User: How does a nanobody grip a helical surface that mixes charged and polar groups, which need partners when buried, with nonpolar rings that need close packing? The target is a HEAT repeat domain-containing protein from Actinomycetes.

Target sequence: MASKFERAMRLMRKHDPQLQEDGYHLLLPHAAEHLPELIDAYEAETEDPGLKGWLLELIEVARAEDS

Starting nanobody: QVQLQESGGGLVQAGGSLRLSCAASGGTSRIRTMGWFRQAPGKEREFVAASNLRLQEEYYADSVRGRFTISRDNAKNTVYLEMNSLKPEDTAVYYCAAMTLPGGFFDDPSFYGFWGQGTQVTVSS

Co-folded model of the target and the binder:
Amino acid sequence: MASKFERAMRLMRKHDPQLQEDGYHLLLPHAAEHLPELIDAYEAETEDPGLKGWLLELIEVARAEDS
Amino acid sequence: QVQLQESGGGLVQAGGSLRLSCAASGGTSRIRTMGWFRQAPGKEREFVAASNLRLQEEYYADSVRGRFTISRDNAKNTVYLEMNSLKPEDTAVYYCAAMTLPGGFFDDPSFYGFWGQGTQVTVSS
Repeated sequence: MASKFERAMRLMRKHDPQLQEDGYHLLLPHAAEHLPELIDAYEAETEDPGLKGWLLELIEVARAEDS
Repeated sequence: QVQLQESGGGLVQAGGSLRLSCAASGGTSRIRTMGWFRQAPGKEREFVAASNLRLQEEYYADSVRGRFTISRDNAKNTVYLEMNSLKPEDTAVYYCAAMTLPGGFFDDPSFYGFWGQGTQVTVSS
């Protein structure tokens, strides 16, 4: 089983709102340390606009903590 | 809590147009996506359209693409569904829904936590 980031991404792709929320909250306290990965995933994603929504939220949290 | 109120439904002849409105109140800053669903008698509720505020994207069911337009007035916390070239199969109760989750599947009602009471649209042939 892969990194926390990879586990969170798998959960946020599930067709289940609670599982997606679980993935979001797994990563939320660590958003700043994963900012490069979050940006890469956001820019690479072309098929799942819902996942882009989760990623954008995490990116904004990470950027607020960096400033 | 978020409350939604639809208006604008009615009876219209095939080929006609209607504009539905959905006014949101209560905790509206939590809303990430507004959507429209519809339910005809004896059928399951189906996705019509959604507007994602943060991504500035709009989504449409294939059956309405090119005929329906979702739009928004942020000052009034109101979303609209402009329905053109209406067909008898568009006859349904139309529901407004709000999603407070930052993401999800915008065509799946289980991702929407708040719903209006519905407004009837009837398209006669």

Model: It needs different chemistry for each patch. Here, arginines in the binding loops CDR1 and CDR2 meet target glutamates, while CDR2 and CDR3 supply nonpolar packing. All structures and changes in binding are predictions, not measurements. Numbering is sequential along each chain rather than by an antibody scheme, and each mutant is compared with the baseline, the best design so far.

User: What does Leu101Trp do in CDR3?

Model: The modelled interface deteriorates. Binder Leu101 rests against target Trp54, and the much larger indole may not fit there, though the mutant cannot be placed reliably enough to tell. Leucine stays.

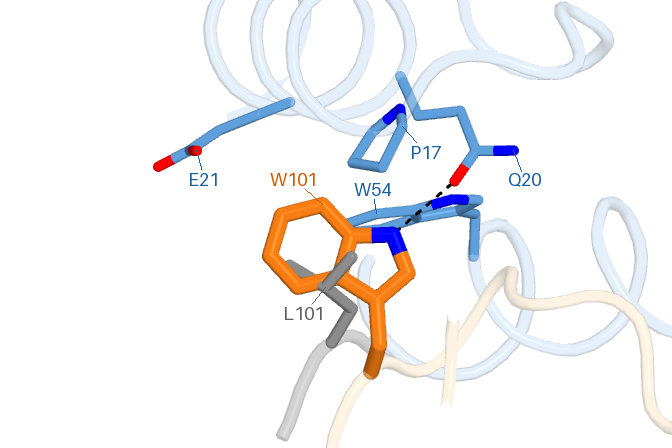
Leu101Trp near target Pro17, Gln20, Glu21 and Trp54, with the old side chain gray, the new one orange and target residues blue. In every panel, a dashed line is a polar contact in that particular model; the text counts only contacts that most of the models share.

User: What about Arg54Lys + Pro102Asn, in CDR2 and CDR3?

Model: The pair is computed to be unfavorable and is dropped. Binder Arg54 lies against target Leu56 and forms salt bridges with target Glu57 and Glu60, while binder Pro102 contacts target Trp54 and Glu57. The mutant's placement is uncertain, and either edit could be responsible.

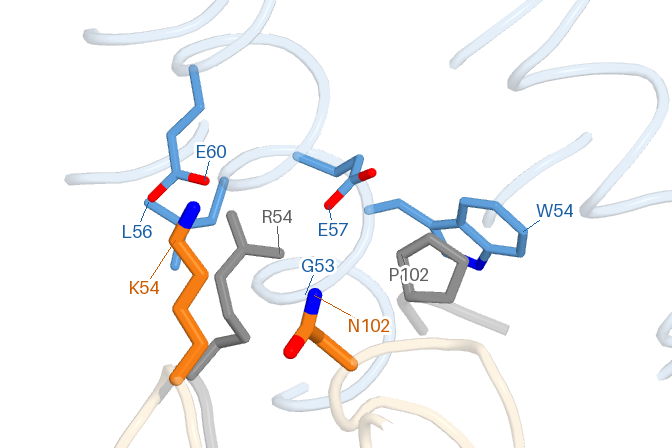
Arg54Lys + Pro102Asn, overlaid on the baseline pose, near target Trp54, Leu56, Glu57 and Glu60.

User: And Tyr59Asn in CDR2?

Model: This edit is unfavorable in the model, so tyrosine stays. Binder Tyr59 leans on target Pro49. There is no dependable geometry for the mutant, but a small polar amide is plausibly a poor partner for proline's nonpolar ring.

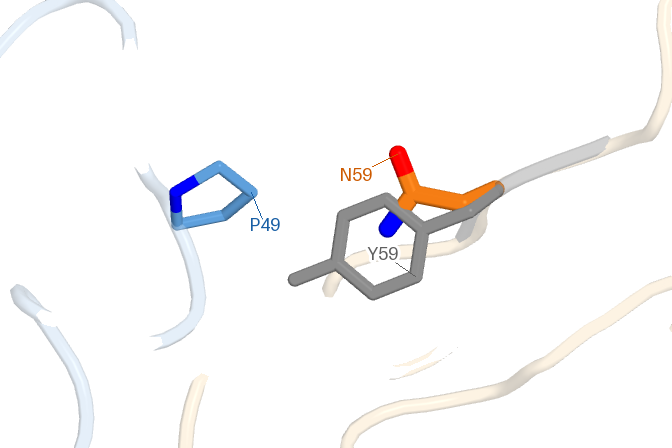
Tyr59Asn, overlaid on the baseline pose, beside target Pro49.

User: How does Phe105Leu in CDR3 fare?

Model: The predicted interface deteriorates, leaving the starting design as the baseline. Binder Phe105 sits against target His15. Leucine's contacts are unresolved, but its branched side chain may cover histidine less well than a flat ring does.

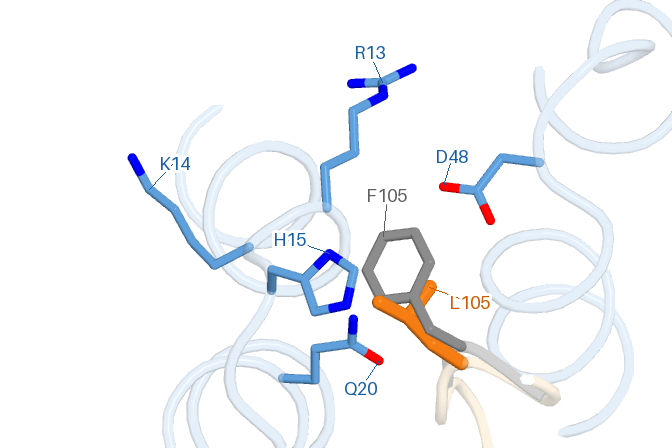
Phe105Leu, overlaid on the baseline pose, near target Arg13, Lys14, His15 and Gln20.

User: What happens with Phe111Tyr in CDR3?

Model: The modelled interface improves greatly, and this mutant becomes the baseline. Binder Phe111 nestles among target His15, Asp16, Pro17 and Gln20. Tyrosine keeps the packing with His15, Pro17 and Gln20 and adds hydrogen bonds to Gln20 and the Asp16 backbone. Its hydroxyl seems to satisfy polar groups at the edge of a site that already suits the ring. Elsewhere, a hydrogen bond forms between the backbones of binder Gly104 and target Gly50.

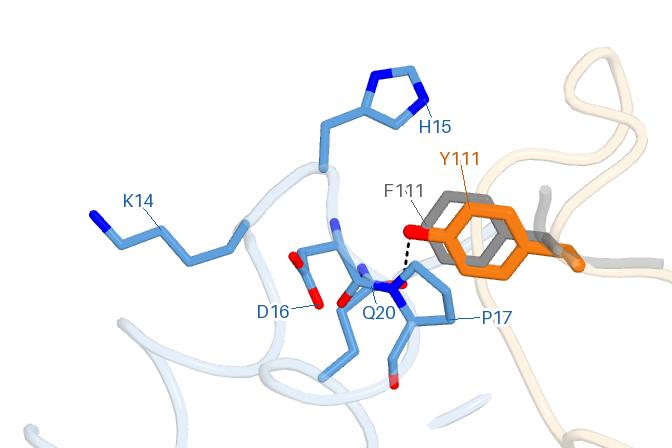
Phe111Tyr among target His15, Asp16, Pro17 and Gln20.

User: What does Tyr59Leu do?

Model: It is computed to be favorable and joins the baseline. Binder Leu59 only grazes target Pro49, where tyrosine packs, so the benefit may come from its neighbors. Binder Arg54 gains packing with target Leu56, binder Glu57 meets target Pro49, and binder Leu55 trades target Tyr42 for Gly53. A smaller residue that remains nonpolar, unlike asparagine, may let CDR2 settle better.

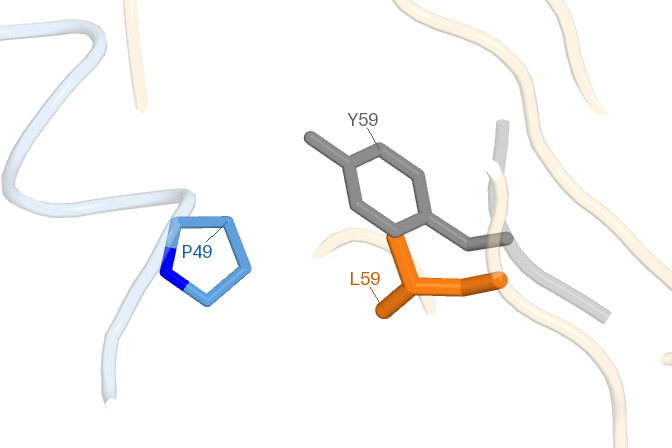
Tyr59Leu beside target Pro49.

User: How does Phe105Leu behave on this baseline?

Model: The modelled interface deteriorates sharply, so phenylalanine stays. Binder Phe105 here touches target His15 and Gln20, whereas leucine reaches only His15. Target His15 also loses its hydrogen bond with binder Asp108 and its packing with binder Tyr111, and binder Leu101 parts from target Glu21. The ring appears to support the surrounding CDR3 contacts.

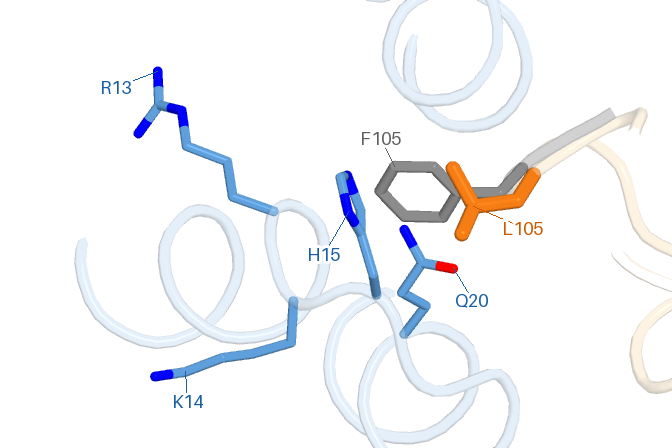
Phe105Leu near target Arg13, Lys14, His15 and Gln20.

User: And Pro102His?

Model: It is computed to be strongly unfavorable and is discarded. Binder Pro102 fits against target Trp54 and Glu57, while the mutant has no trustworthy placement. Proline is compact and restricts the backbone, and losing either property could disturb the loop.

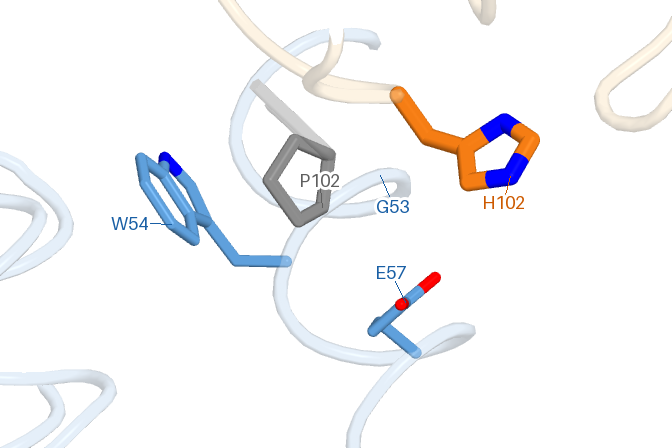
Pro102His, overlaid on the baseline pose, near target Gly53, Trp54 and Glu57.

User: What follows from the reversal Tyr111Phe?

Model: A large deterioration is predicted, so tyrosine remains. The mutant's arrangement is uncertain, but phenylalanine lacks the hydroxyl, which supports the inference that hydrogen bonding to target Gln20 and the Asp16 backbone matters.

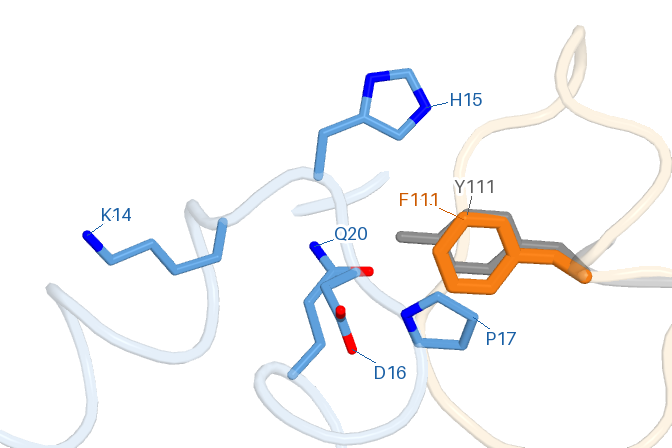
Tyr111Phe, overlaid on the baseline pose, among target His15, Asp16, Pro17 and Gln20.

User: What about Glu57Tyr + Ser110Met, in the binder's CDR2 and CDR3?

Model: The modelled interface improves, and both edits carry forward. Binder Tyr57 lies against target Pro49, as the glutamate does, and binder Met110 packs against target Pro17, which serine hardly reaches. Binder Leu55 loses contact with target Leu56. Both new side chains offer more nonpolar surface to a proline, a plausible benefit, but their contributions cannot be separated.

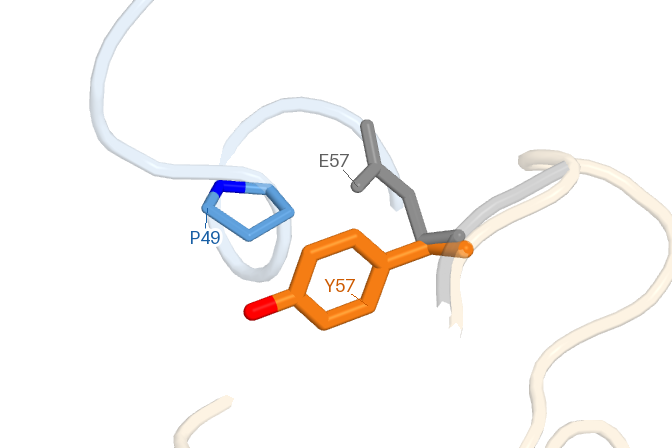
The binder's Glu57Tyr edit beside target Pro49.

User: What does Arg32Lys do in CDR1?

Model: Predicted binding is essentially unchanged, and the baseline keeps arginine. Either side chain forms a salt bridge with target Glu57, suggesting that a positive charge serves here in either shape.

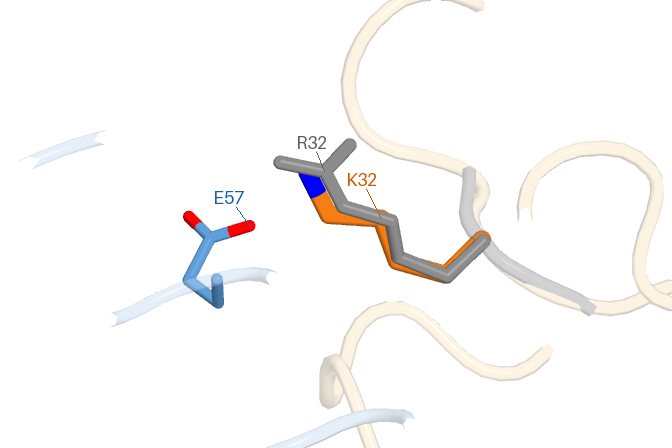
Arg32Lys beside target Glu57.

User: How about Gly103Ala in CDR3?

Model: The computed effect is highly unfavorable, so glycine stays. Binder Gly103 skims target Gly50, Gly53 and Trp54. Alanine presses against both glycines and makes a backbone hydrogen bond to Trp54, and binder Pro102 gains contact with target Tyr24. However, the backbone bond between binder Gly104 and target Gly50 disappears. Even a methyl group may push the loop out of register, at a cost the added contacts do not repay.

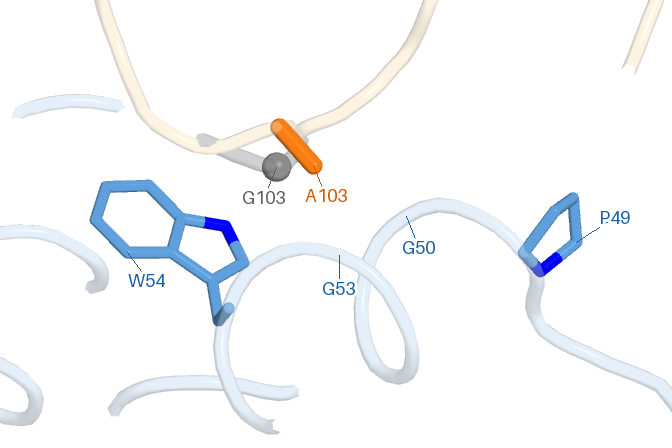
Gly103Ala near target Pro49, Gly50, Gly53 and Trp54.

User: And Gly103Pro?

Model: The modelled interface deteriorates severely, and the edit is dropped. No reliable structure shows what replaces glycine's light contacts. Together with alanine, the result suggests that this close approach to the target helix needs glycine's small size or backbone freedom.

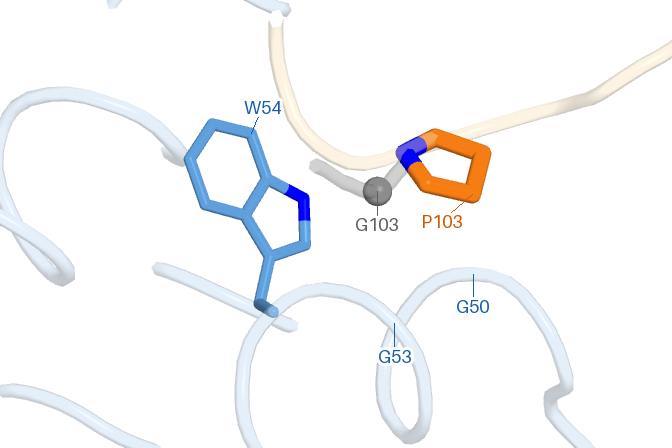
Gly103Pro near target Gly50, Gly53 and Trp54.

User: What happens with Tyr57Val + Pro102Thr?

Model: This mutant is computed to be very unfavorable, and the baseline stands. It replaces the binder rings facing target Pro49 and target Trp54 and Glu57, respectively, and its own contacts are uncertain. Losing the proline is a plausible cause given Pro102His, but valine may contribute too.

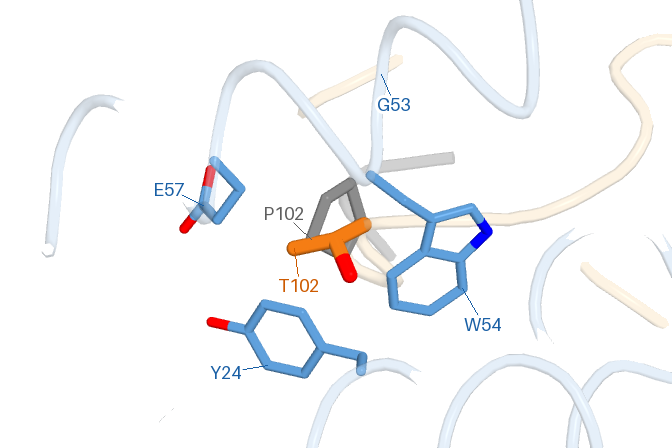
Pro102Thr, overlaid on the baseline pose, near target Tyr24, Gly53, Trp54 and Glu57.

User: What does Phe105Tyr do?

Model: The modelled interface holds about level, and phenylalanine is retained. Both rings rest on target His15. Unlike at binder position 111, the added hydroxyl shows no new hydrogen bond, which may explain why it brings no gain.

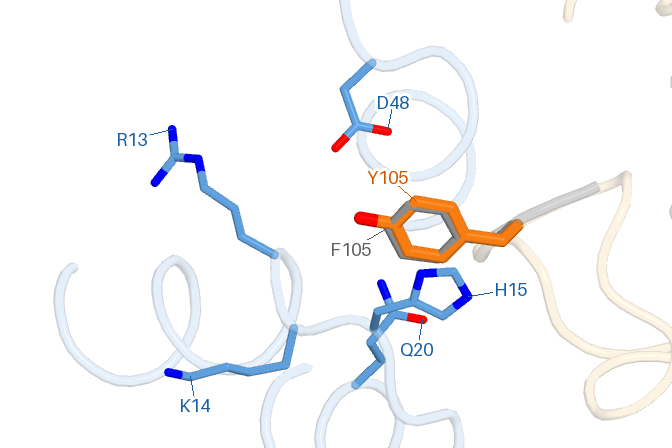
Phe105Tyr near target Arg13, Lys14, His15, Gln20 and Asp48.

User: And Tyr57Glu + Phe105Trp?

Model: Together they are computed to be unfavorable, and neither is kept. Binder Glu57 still meets target Pro49, binder Trp105 still meets target His15, and binder Leu55 regains target Leu56. These contacts do not explain the decline, and neither edit can be singled out.

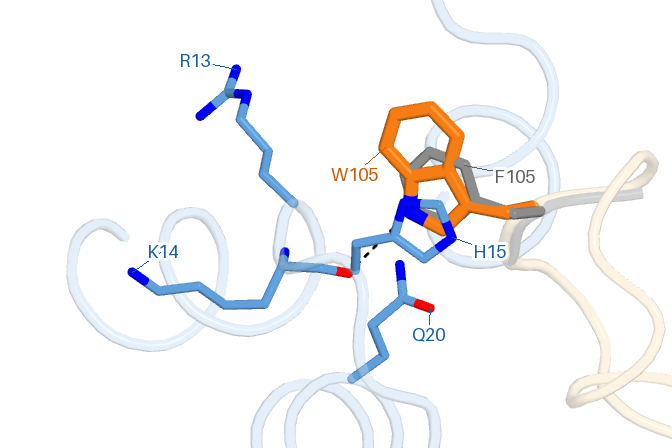
Phe105Trp near target Arg13, Lys14, His15 and Gln20.

User: Which design comes out best overall?

Model: The one carrying Glu57Tyr + Tyr59Leu + Ser110Met + Phe111Tyr. Its interface is modelled with confidence and is computed to be far more favorable than the starting one.

Its sequence: QVQLQESGGGLVQAGGSLRLSCAASGGTSRIRTMGWFRQAPGKEREFVAASNLRLQYELYADSVRGRFTISRDNAKNTVYLEMNSLKPEDTAVYYCAAMTLPGGFFDDPMYYGFWGQGTQVTVSS

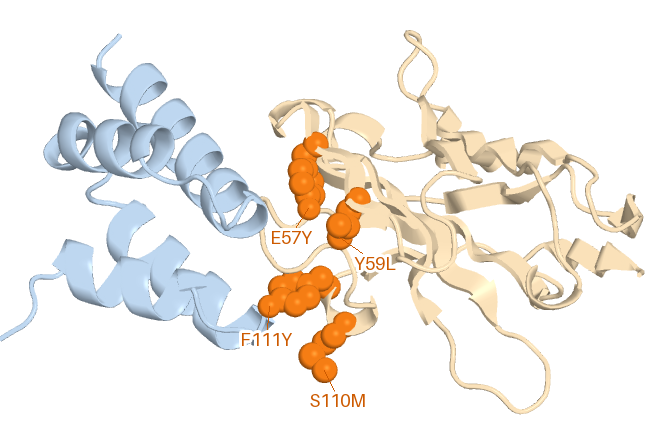
The whole final complex, with the target pale blue, the binder pale orange and side chains that differ from the start as orange spheres.

User: What does this target want from a binder?

Model: The predictions favor a closely fitted CDR3. Binder Tyr111 matters most clearly, combining ring packing with hydrogen bonds to target Gln20 and the Asp16 backbone. Phenylalanine or tyrosine at binder 105 covers target His15, to which binder Asp108 hydrogen-bonds. The binder stretch Leu101, Pro102, Gly103 and Gly104 lies along the target helix bearing Gly50 and Trp54, where compact residues and the backbone hydrogen bond appear important.

They also favor positive charge facing target Glu57 and Glu60, supplied by binder Arg54 and, for Glu57, either arginine or lysine at binder 32. The target's prolines seem to suit nonpolar surface: binder Tyr57 at Pro49 and binder Met110 at Pro17 are favored as a pair, with binder Phe106 also covering Pro49 and leucine preferred at nearby binder 59.

In the binder, the predictions argue against tryptophan at 101, replacing Pro102 or Gly103, removing the ring at 105 or the hydroxyl at 111, and asparagine at 59.